# Side-chain swaps in a nanobody against a DUF6527 family protein

The target is a DUF6527 family protein from Betaproteobacteria.

Target sequence: MLGRLLRVIADFFGFLTKPSGTREELEPAYTLRSFGDRASAAAAARQNGVAALVHSNGHGKWLLLRCPCGCNQQIALNLMQSHSPRWRVERGAGGSFSVHPSVDATSCGAHFWLRDGRVIWCQ

Starting nanobody (both chains numbered sequentially, with no antibody scheme): QVQLVESGGGLVQPGGSLRLSCAASGFLLRNRAISWVRQAPGEGFEWVSSIGPRGRTEDGDSAKGRFTTSRDDAKNTLYLQMSNLQPEDTGVYYCATGSPFEGVLRFESWGQGTQVTVSS

Here is the predicted structure of the unmutated complex.
Amino acid sequence: MLGRLLRVIADFFGFLTKPSGTREELEPAYTLRSFGDRASAAAAARQNGVAALVHSNGHGKWLLLRCPCGCNQQIALNLMQSHSPRWRVERGAGGSFSVHPSVDATSCGAHFWLRDGRVIWCQ
Amino acid sequence: QVQLVESGGGLVQPGGSLRLSCAASGFLLRNRAISWVRQAPGEGFEWVSSIGPRGRTEDGDSAKGRFTTSRDDAKNTLYLQMSNLQPEDTGVYYCATGSPFEGVLRFESWGQGTQVTVSS
Repeated sequence: MLGRLLRVIADFFGFLTKPSGTREELEPAYTLRSFGDRASAAAAARQNGVAALVHSNGHGKWLLLRCPCGCNQQIALNLMQSHSPRWRVERGAGGSFSVHPSVDATSCGAHFWLRDGRVIWCQ
Repeated sequence: QVQLVESGGGLVQPGGSLRLSCAASGFLLRNRAISWVRQAPGEGFEWVSSIGPRGRTEDGDSAKGRFTTSRDDAKNTLYLQMSNLQPEDTGVYYCATGSPFEGVLRFESWGQGTQVTVSS
């Protein structure tokens, strides 16, 4: 039938009603969660707002998070000193954290700092 | 203070062209994945296309070969160039922050839309 080639992606409408509804922050925030294996961390990091720290024997290995730009790719940051490039996670009060240096997500091009669990976009 | 404002819609004949604009304020388009989404009368929403921070675009089935998405970072404005428009393209067109994820779109902010009508 003519005019019926359109597909409906229903899930995003069951949540949002109108453009004038609740304003969302465009500066994503993350809560740090720790895991003993990468598979569990990767599953948790599928959720927006979760930064999943993988550790083994007290040593940080990976930090996994869903890209804050909205492209939905999973970012994996190496924390191991024996590999390059390497990031460091600095823990703060109340489960906050910061990451050094900035993150340049090569596939989508997002470039940002993580400070106290919040995203600060690089210029 | 995040705003997205669509413009450029109108009435066109089948086979015609339009360029839609989406002006953003309160954030930089180059930091976010942004999508065009449309809603035909009496229908649900359909994803049209997306553009990522590096400028890579992805097109939905309805847009392939006819619609081009681009961005002017200096003006913080997103564009949808539509060509060879058909009556099935009639609807309200929105720009929104986000991209499809496993068949699901998550939109954090979007505009009021601009009407496109394709009729003889």

Every structure and ranking here was computed, and none reflects a measured affinity.

## Asn31Met + Phe107Val

Asn31Met + Phe107Val ranked far below the starting design. The nanobody's Asn31, in CDR1, had rested against the target's Trp121, while Phe107 in CDR3 had no consistent target contact. The variant could not be placed reliably on the target, leaving the cause open.

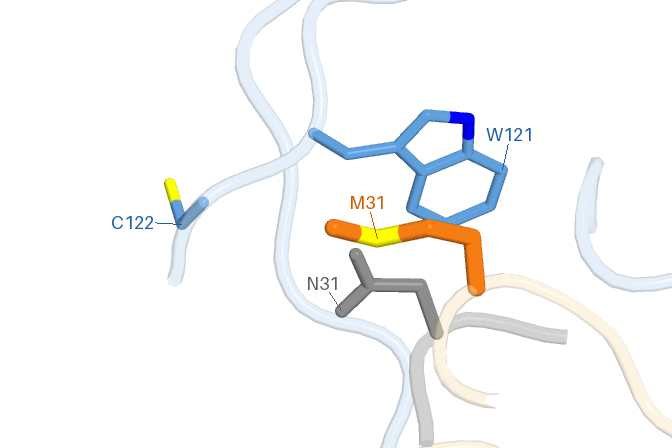
Asn31Met beside target Trp121 and Cys122, with the old side chain in gray, the new one in orange and target residues in blue. These views use one predicted model apiece and draw its polar contacts as dashes; the text follows the consensus of the predictions, so the two can differ.

## Asn31Thr + Phe101Leu

This pair also ranked far lower, with no dependable binding geometry. Phe101 in CDR3 had lain against the target's Arg66 and Asn72. Leucine is greasy too, but lacks the flat ring that suits an arginine's guanidinium group. That loss may have mattered, as may threonine's branching near target Trp121.

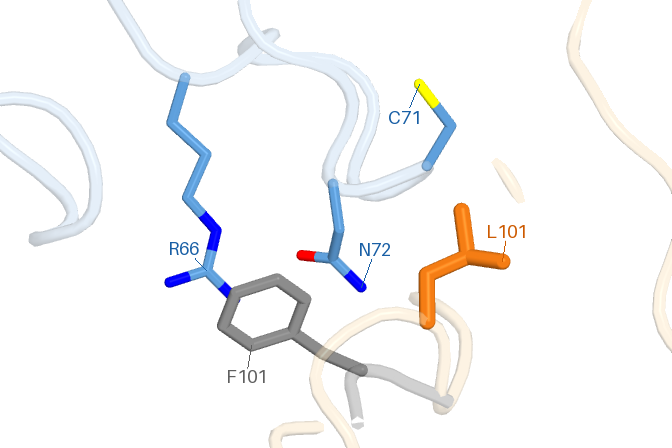
Phe101Leu, overlaid on the earlier pose, near target Arg66, Cys71 and Asn72.

## Asn31Val + Arg32Ser

Swapping these CDR1 neighbors sent the ranking far down, and no convincing pose emerged. Arg32 had hydrogen-bonded to the backbone of target Leu26 and Cys69 while leaning on Cys69 and Trp121. Serine is probably too short to span those residues, and valine also removed the amide at position 31.

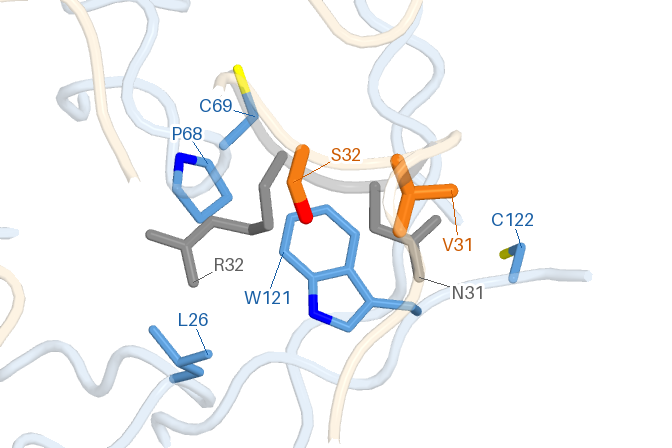
Arg32Ser and Asn31Val, overlaid on the earlier pose, near target Leu26, Cys69 and Trp121.

## Phe27His + Leu105Met

The Phe27His + Leu105Met variant ranked much lower. Phe27 in CDR1 had made no stable target contact, and Leu105 in CDR3 had only grazed target Ile9. Such sparse contacts do not explain why the variant lacked a trustworthy pose.

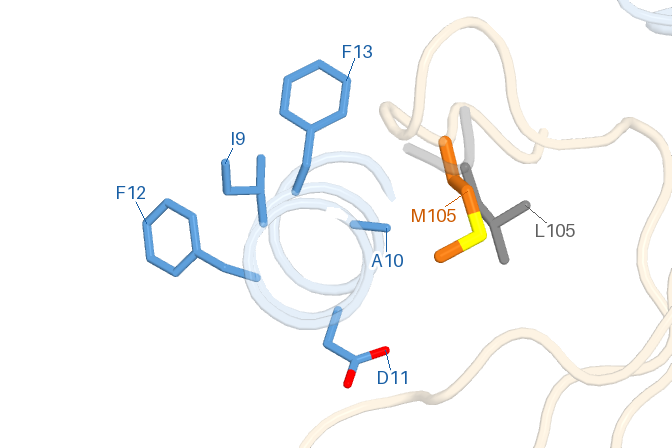
Leu105Met near target Ile9, Phe12 and Phe13.

## Pro100Leu + Arg106Gln

With these CDR3 swaps, the nanobody ranked far lower and its placement was uncertain. Pro100's backbone had hydrogen-bonded to target Asn72, whereas Arg106 had no regular partner on the target. Leucine frees the backbone and glutamine removes a charge, but their effects cannot be separated.

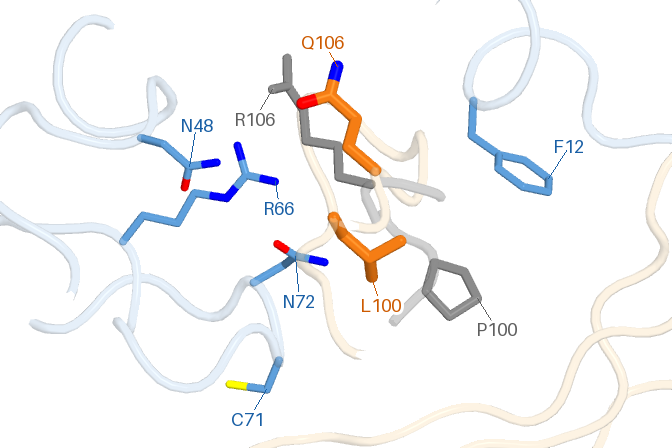
Pro100Leu and Arg106Gln, overlaid on the earlier pose, near target Asn48, Arg66 and Asn72.

## Arg32Met + Phe101Tyr

Arg32Met + Phe101Tyr ranked lower, so the starting sequence remained the working design. Methionine keeps much of arginine's length but cannot donate its hydrogen bonds to the backbone of target Leu26 and Cys69. Tyrosine adds a hydroxyl to the ring that had met target Arg66 and Asn72. Without a reliable pose, either could have been responsible.

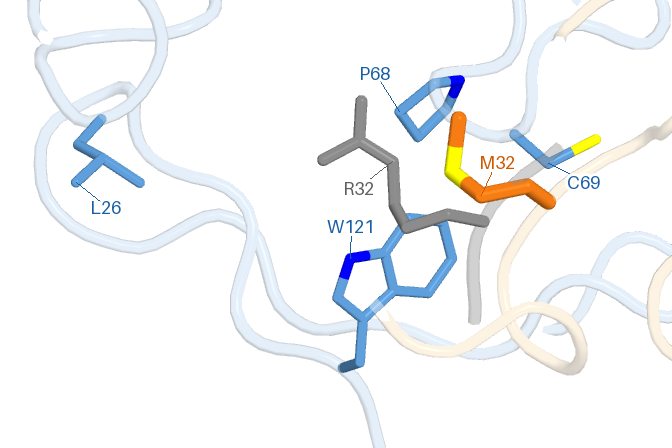
Arg32Met near target Leu26, Cys69 and Trp121.

## Arg32Tyr + Pro100Lys

This variant ranked far higher and became the working design, carrying both swaps forward. Tyr32 kept the hydrogen bond to target Leu26's backbone and dropped the one to Cys69. It gained a bond to Trp121 and nestled against Leu26, Cys69 and Trp121. A broad ring with a polar tip plausibly suits this largely hydrophobic patch.

Lys100 only brushed target Cys71, giving up proline's backbone bond to Asn72. The pose also moved: the nanobody's Phe101 lost touch with target Arg66 and met Gln73, and its Glu108 gained a hydrogen bond to target Asn48. Tyrosine offers the more obvious explanation, but neither swap was tested alone.

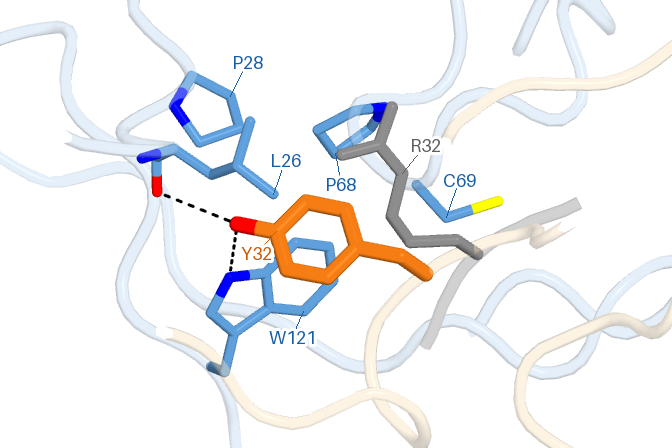
Arg32Tyr among target Leu26, Pro28, Cys69 and Trp121.

## Gly52Asn + Glu102Asp

The ranking rose again with Gly52Asn + Glu102Asp, and both joined the working design. Gly52 in CDR2 had scarcely reached target Cys108, whereas asparagine settled against it, perhaps filling a small gap. Glu102's original salt bridge to target Arg46 was already gone, and Asp102 likewise found no lasting partner.

Elsewhere, the nanobody's Gln1 gained contact with target Thr22, and its Arg54 lost a salt bridge to target Asp104. The gain belongs to the swaps as a pair.

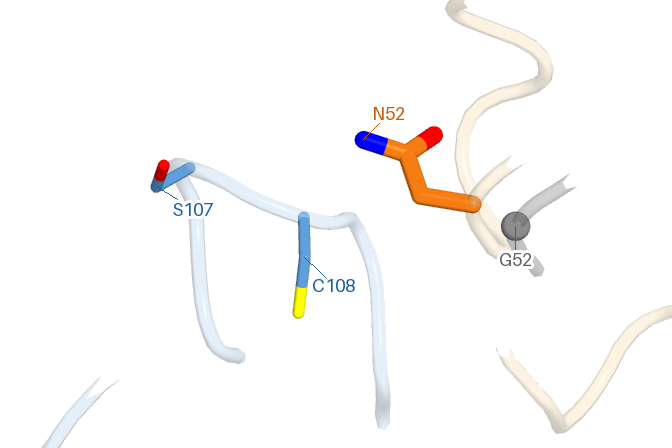
Gly52Asn beside target Ser107 and Cys108.

## Arg54Gln + Phe101Leu

These swaps ranked far below the working design. In CDR2, Gln54 preserved arginine's hydrogen bonds to the backbone of target Thr106 and Cys108, but its close contacts moved from Thr106 and Gly109 to Cys108 and Gly109. Leu101 still touched target Asn72 but missed Arg66, which Phe101 again reached in the working design. Losing that ring or arginine's length and charge may have outweighed the preserved bonds.

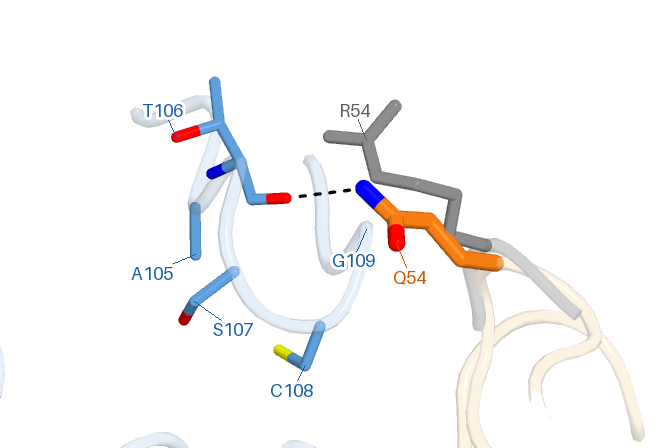
Arg54Gln near target Thr106, Cys108 and Gly109.

## Pro53Trp + Asp102Tyr

Introducing these two aromatics left the variant ranked far lower, with no credible pose. Pro53 in CDR2 had fitted against target Cys69, Cys108, Gly109 and Ala110, a spot where tryptophan may simply be too large. Asp102 had no steady contact to lose, though tyrosine could have disturbed CDR3.

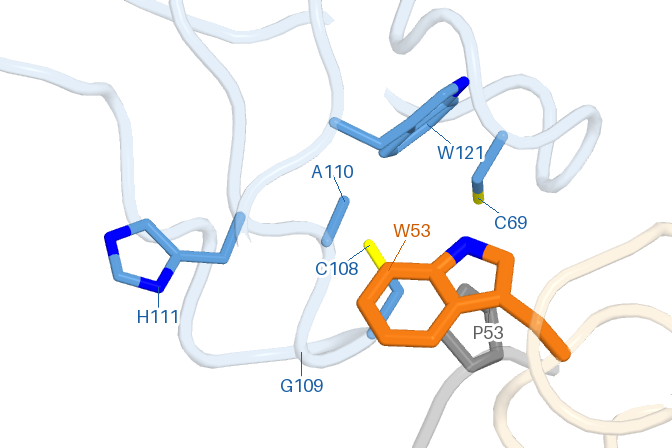
Pro53Trp near target Cys69, Cys108, Gly109 and Ala110.

## Arg30Glu + Arg54Tyr

Replacing both arginines gave a much lower ranking and an unresolved placement. Arg30 in CDR1 had hydrogen-bonded to target Gln123, and Arg54 had lain along target Thr106 and Gly109, bonding to the backbone of Thr106 and Cys108. Glutamate reverses the charge and cannot donate hydrogen bonds, while tyrosine may be too rigid to follow arginine's path.

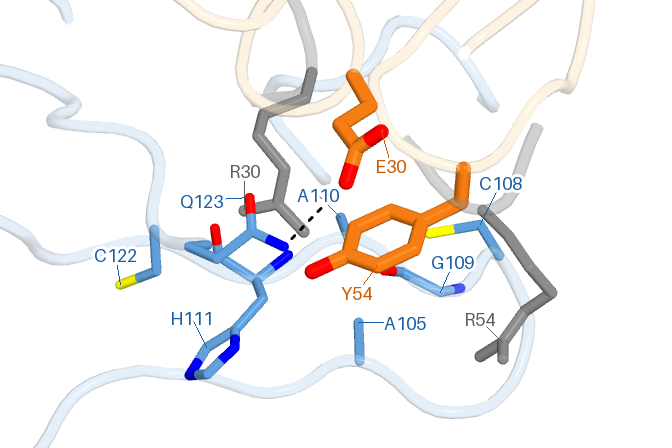
Arg54Tyr and Arg30Glu near target Cys108, Gly109 and Gln123.

## Asn31Leu + Ala33Tyr

Asn31Leu + Ala33Tyr ranked far lower, although the local contacts survived. Leu31 still met target Trp121. Tyr33, like alanine, made a backbone hydrogen bond with target Cys69 and sat against Cys69, Gly70 and Cys71.

The pose shifted, however, and the nanobody's Gln1 and Val2 lost their backbone bonds to target Glu24 and Arg23, along with Gln1's contact with Thr22. Extra bulk in CDR1 may have pushed the N-terminus out of position.

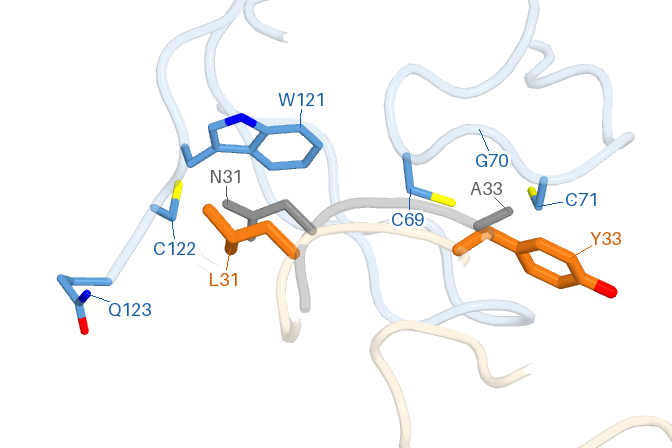
Ala33Tyr and Asn31Leu near target Cys69, Gly70, Cys71 and Trp121.

## Asn52Glu + Thr97Asn

This combination fell far down the ranking and yielded no firm pose. Asn52 had rested on target Cys108, and Thr97 in CDR3 on target Leu26. Glutamate brings length and charge to a seemingly tight spot, while asparagine lacks the methyl group that probably suits leucine.

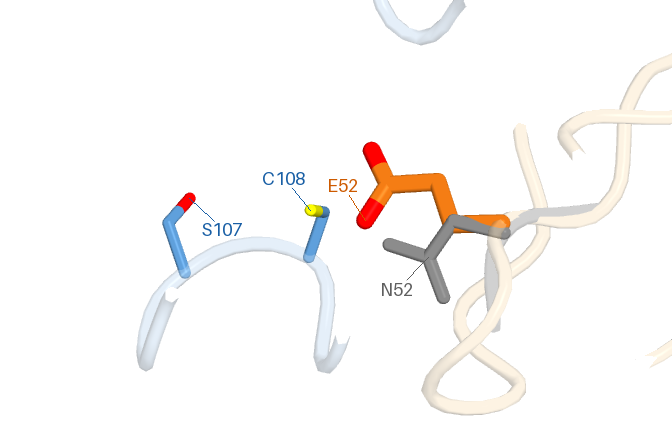
Asn52Glu, overlaid on the earlier pose, beside target Ser107 and Cys108.

## Ser99Gly + Lys100Pro

Ser99Gly + Lys100Pro, which restored the original proline, ranked far lower. Ser99 had only skimmed target Gly70 and Asn72, but in a shifted pose Gly99 used its backbone to hydrogen-bond to both. Pro100 lightly touched target Cys71 and Asn72, much as lysine had grazed Asn72. Added hydrogen bonds were thus no guarantee of a higher rank, and the contacts leave the drop unexplained.

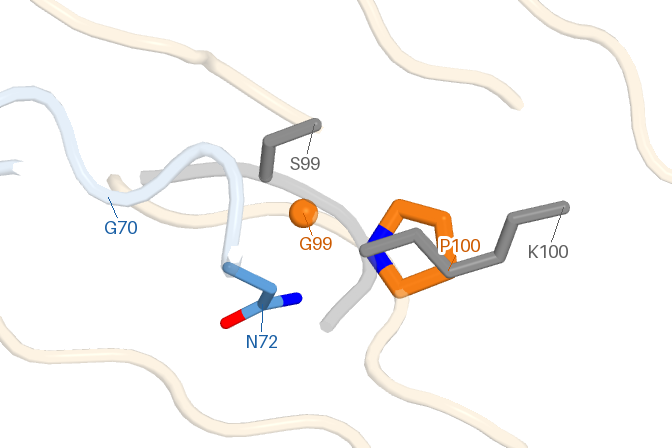
Ser99Gly and Lys100Pro near target Gly70 and Asn72.

## Phe101Leu + Leu105Glu

The variant with these CDR3 swaps ranked much lower and could not be positioned with confidence. Leu105 had no persistent target contact, whereas Phe101 had covered target Arg66 and Asn72. Leucine at 101 again accompanied a large drop, which suggests that the ring matters, though it always came with another swap.

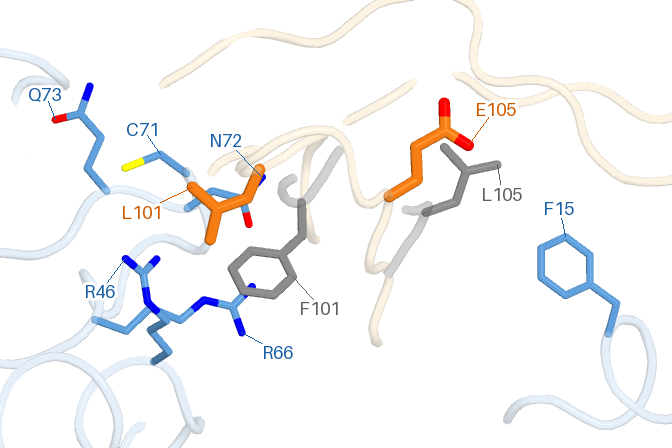
Phe101Leu and Leu105Glu, overlaid on the earlier pose, near target Arg46, Arg66 and Asn72.

## Tyr32Ile + Glu108Leu

Two aliphatic replacements, Tyr32Ile + Glu108Leu, ranked far lower. Tyr32 had contacted target Leu26, Pro28, Cys69 and Trp121, hydrogen-bonding to the last, but isoleucine only brushed Cys69 and Trp121. Glu108 in CDR3 had made a salt bridge and a backbone hydrogen bond to target Arg23, plus a bond to Asn48. Leucine merely skimmed target Pro19, Glu25 and Leu26.

The pose moved, and the nanobody's Gln1 and Val2 lost their backbone bonds. Hydrophobicity alone apparently could not replace the ring and the charge.

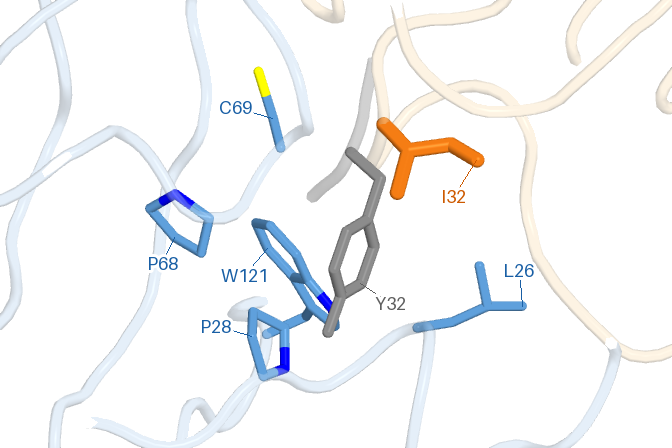
Tyr32Ile among target Leu26, Pro28, Cys69 and Trp121.

## Thr97Asp + Leu105Asn

Thr97Asp + Leu105Asn ranked far below the working design. Asp97 stayed against target Leu26 and added a salt bridge to Arg23, while Asn105 made a glancing contact with target Asn72 that leucine had lacked. The nanobody's Glu108 gained close contact with Arg23 but lost its bond to target Asn48. Tyr32 also lost target Pro28, and Gln1 its backbone bond with target Glu24. A second acid near Arg23 may have upset the existing arrangement.

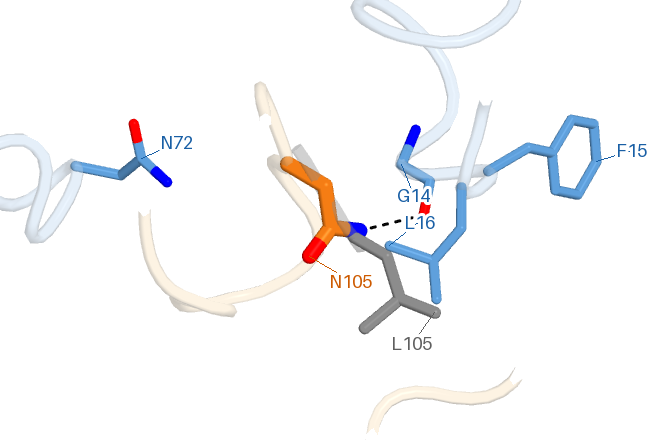
Leu105Asn near target Phe15, Leu16 and Asn72.

## The final design

The best design carried Arg32Tyr + Gly52Asn + Pro100Lys + Glu102Asp. It ranked far above the start, with moderate confidence in its predicted interface.

Final sequence: QVQLVESGGGLVQPGGSLRLSCAASGFLLRNYAISWVRQAPGEGFEWVSSINPRGRTEDGDSAKGRFTTSRDDAKNTLYLQMSNLQPEDTGVYYCATGSKFDGVLRFESWGQGTQVTVSS

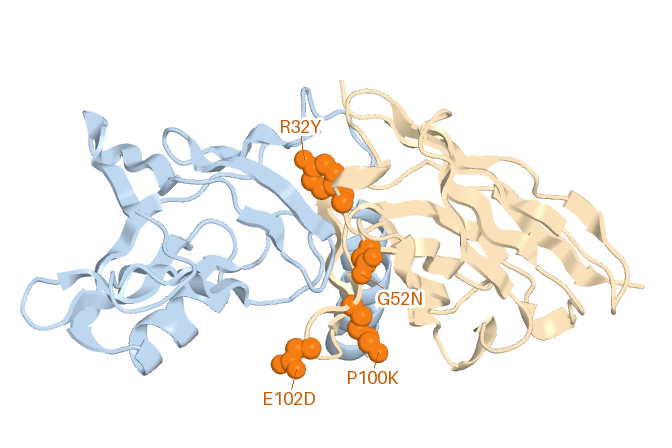
The final complex, with the target in pale blue, the nanobody in pale orange and the changed side chains as orange spheres.

## What the predictions favor for this target

Since all swaps came in pairs, preferences at single positions are inferences. In CDR1, the predictions favor tyrosine at 32, whose ring and hydroxyl suit the patch formed by target Leu26, Pro28, Cys69 and Trp121. Beside it they favor Asn31 against target Trp121, a small Ala33 bonded to the backbone of Cys69, and Arg30 reaching Gln123.

In CDR2, compact Asn52 and Pro53 fit around target Cys108, with the long Arg54 bonding to the backbone of Thr106 and Cys108. In CDR3, the favored residues are Thr97 against target Leu26, a phenyl ring at 101 against Arg66 and Asn72, and an acid at 108 for Arg23 and Asn48. Lys100 and Asp102 were carried along without a clear contact role. The framework contributes too, with Gln1 and Val2 running along target Thr22 to Leu26 and Phe45 touching target Leu16.

The predictions argue against bulky aromatics at 33 and 53, non-aromatic replacements for Tyr32 or Phe101, and extra acids at 30, 52 or 97. Even positions with little target contact, such as 105, were not safe to treat as free. A new hydrogen bond or salt bridge looked promising only if the rest of the modelled interface stayed in place.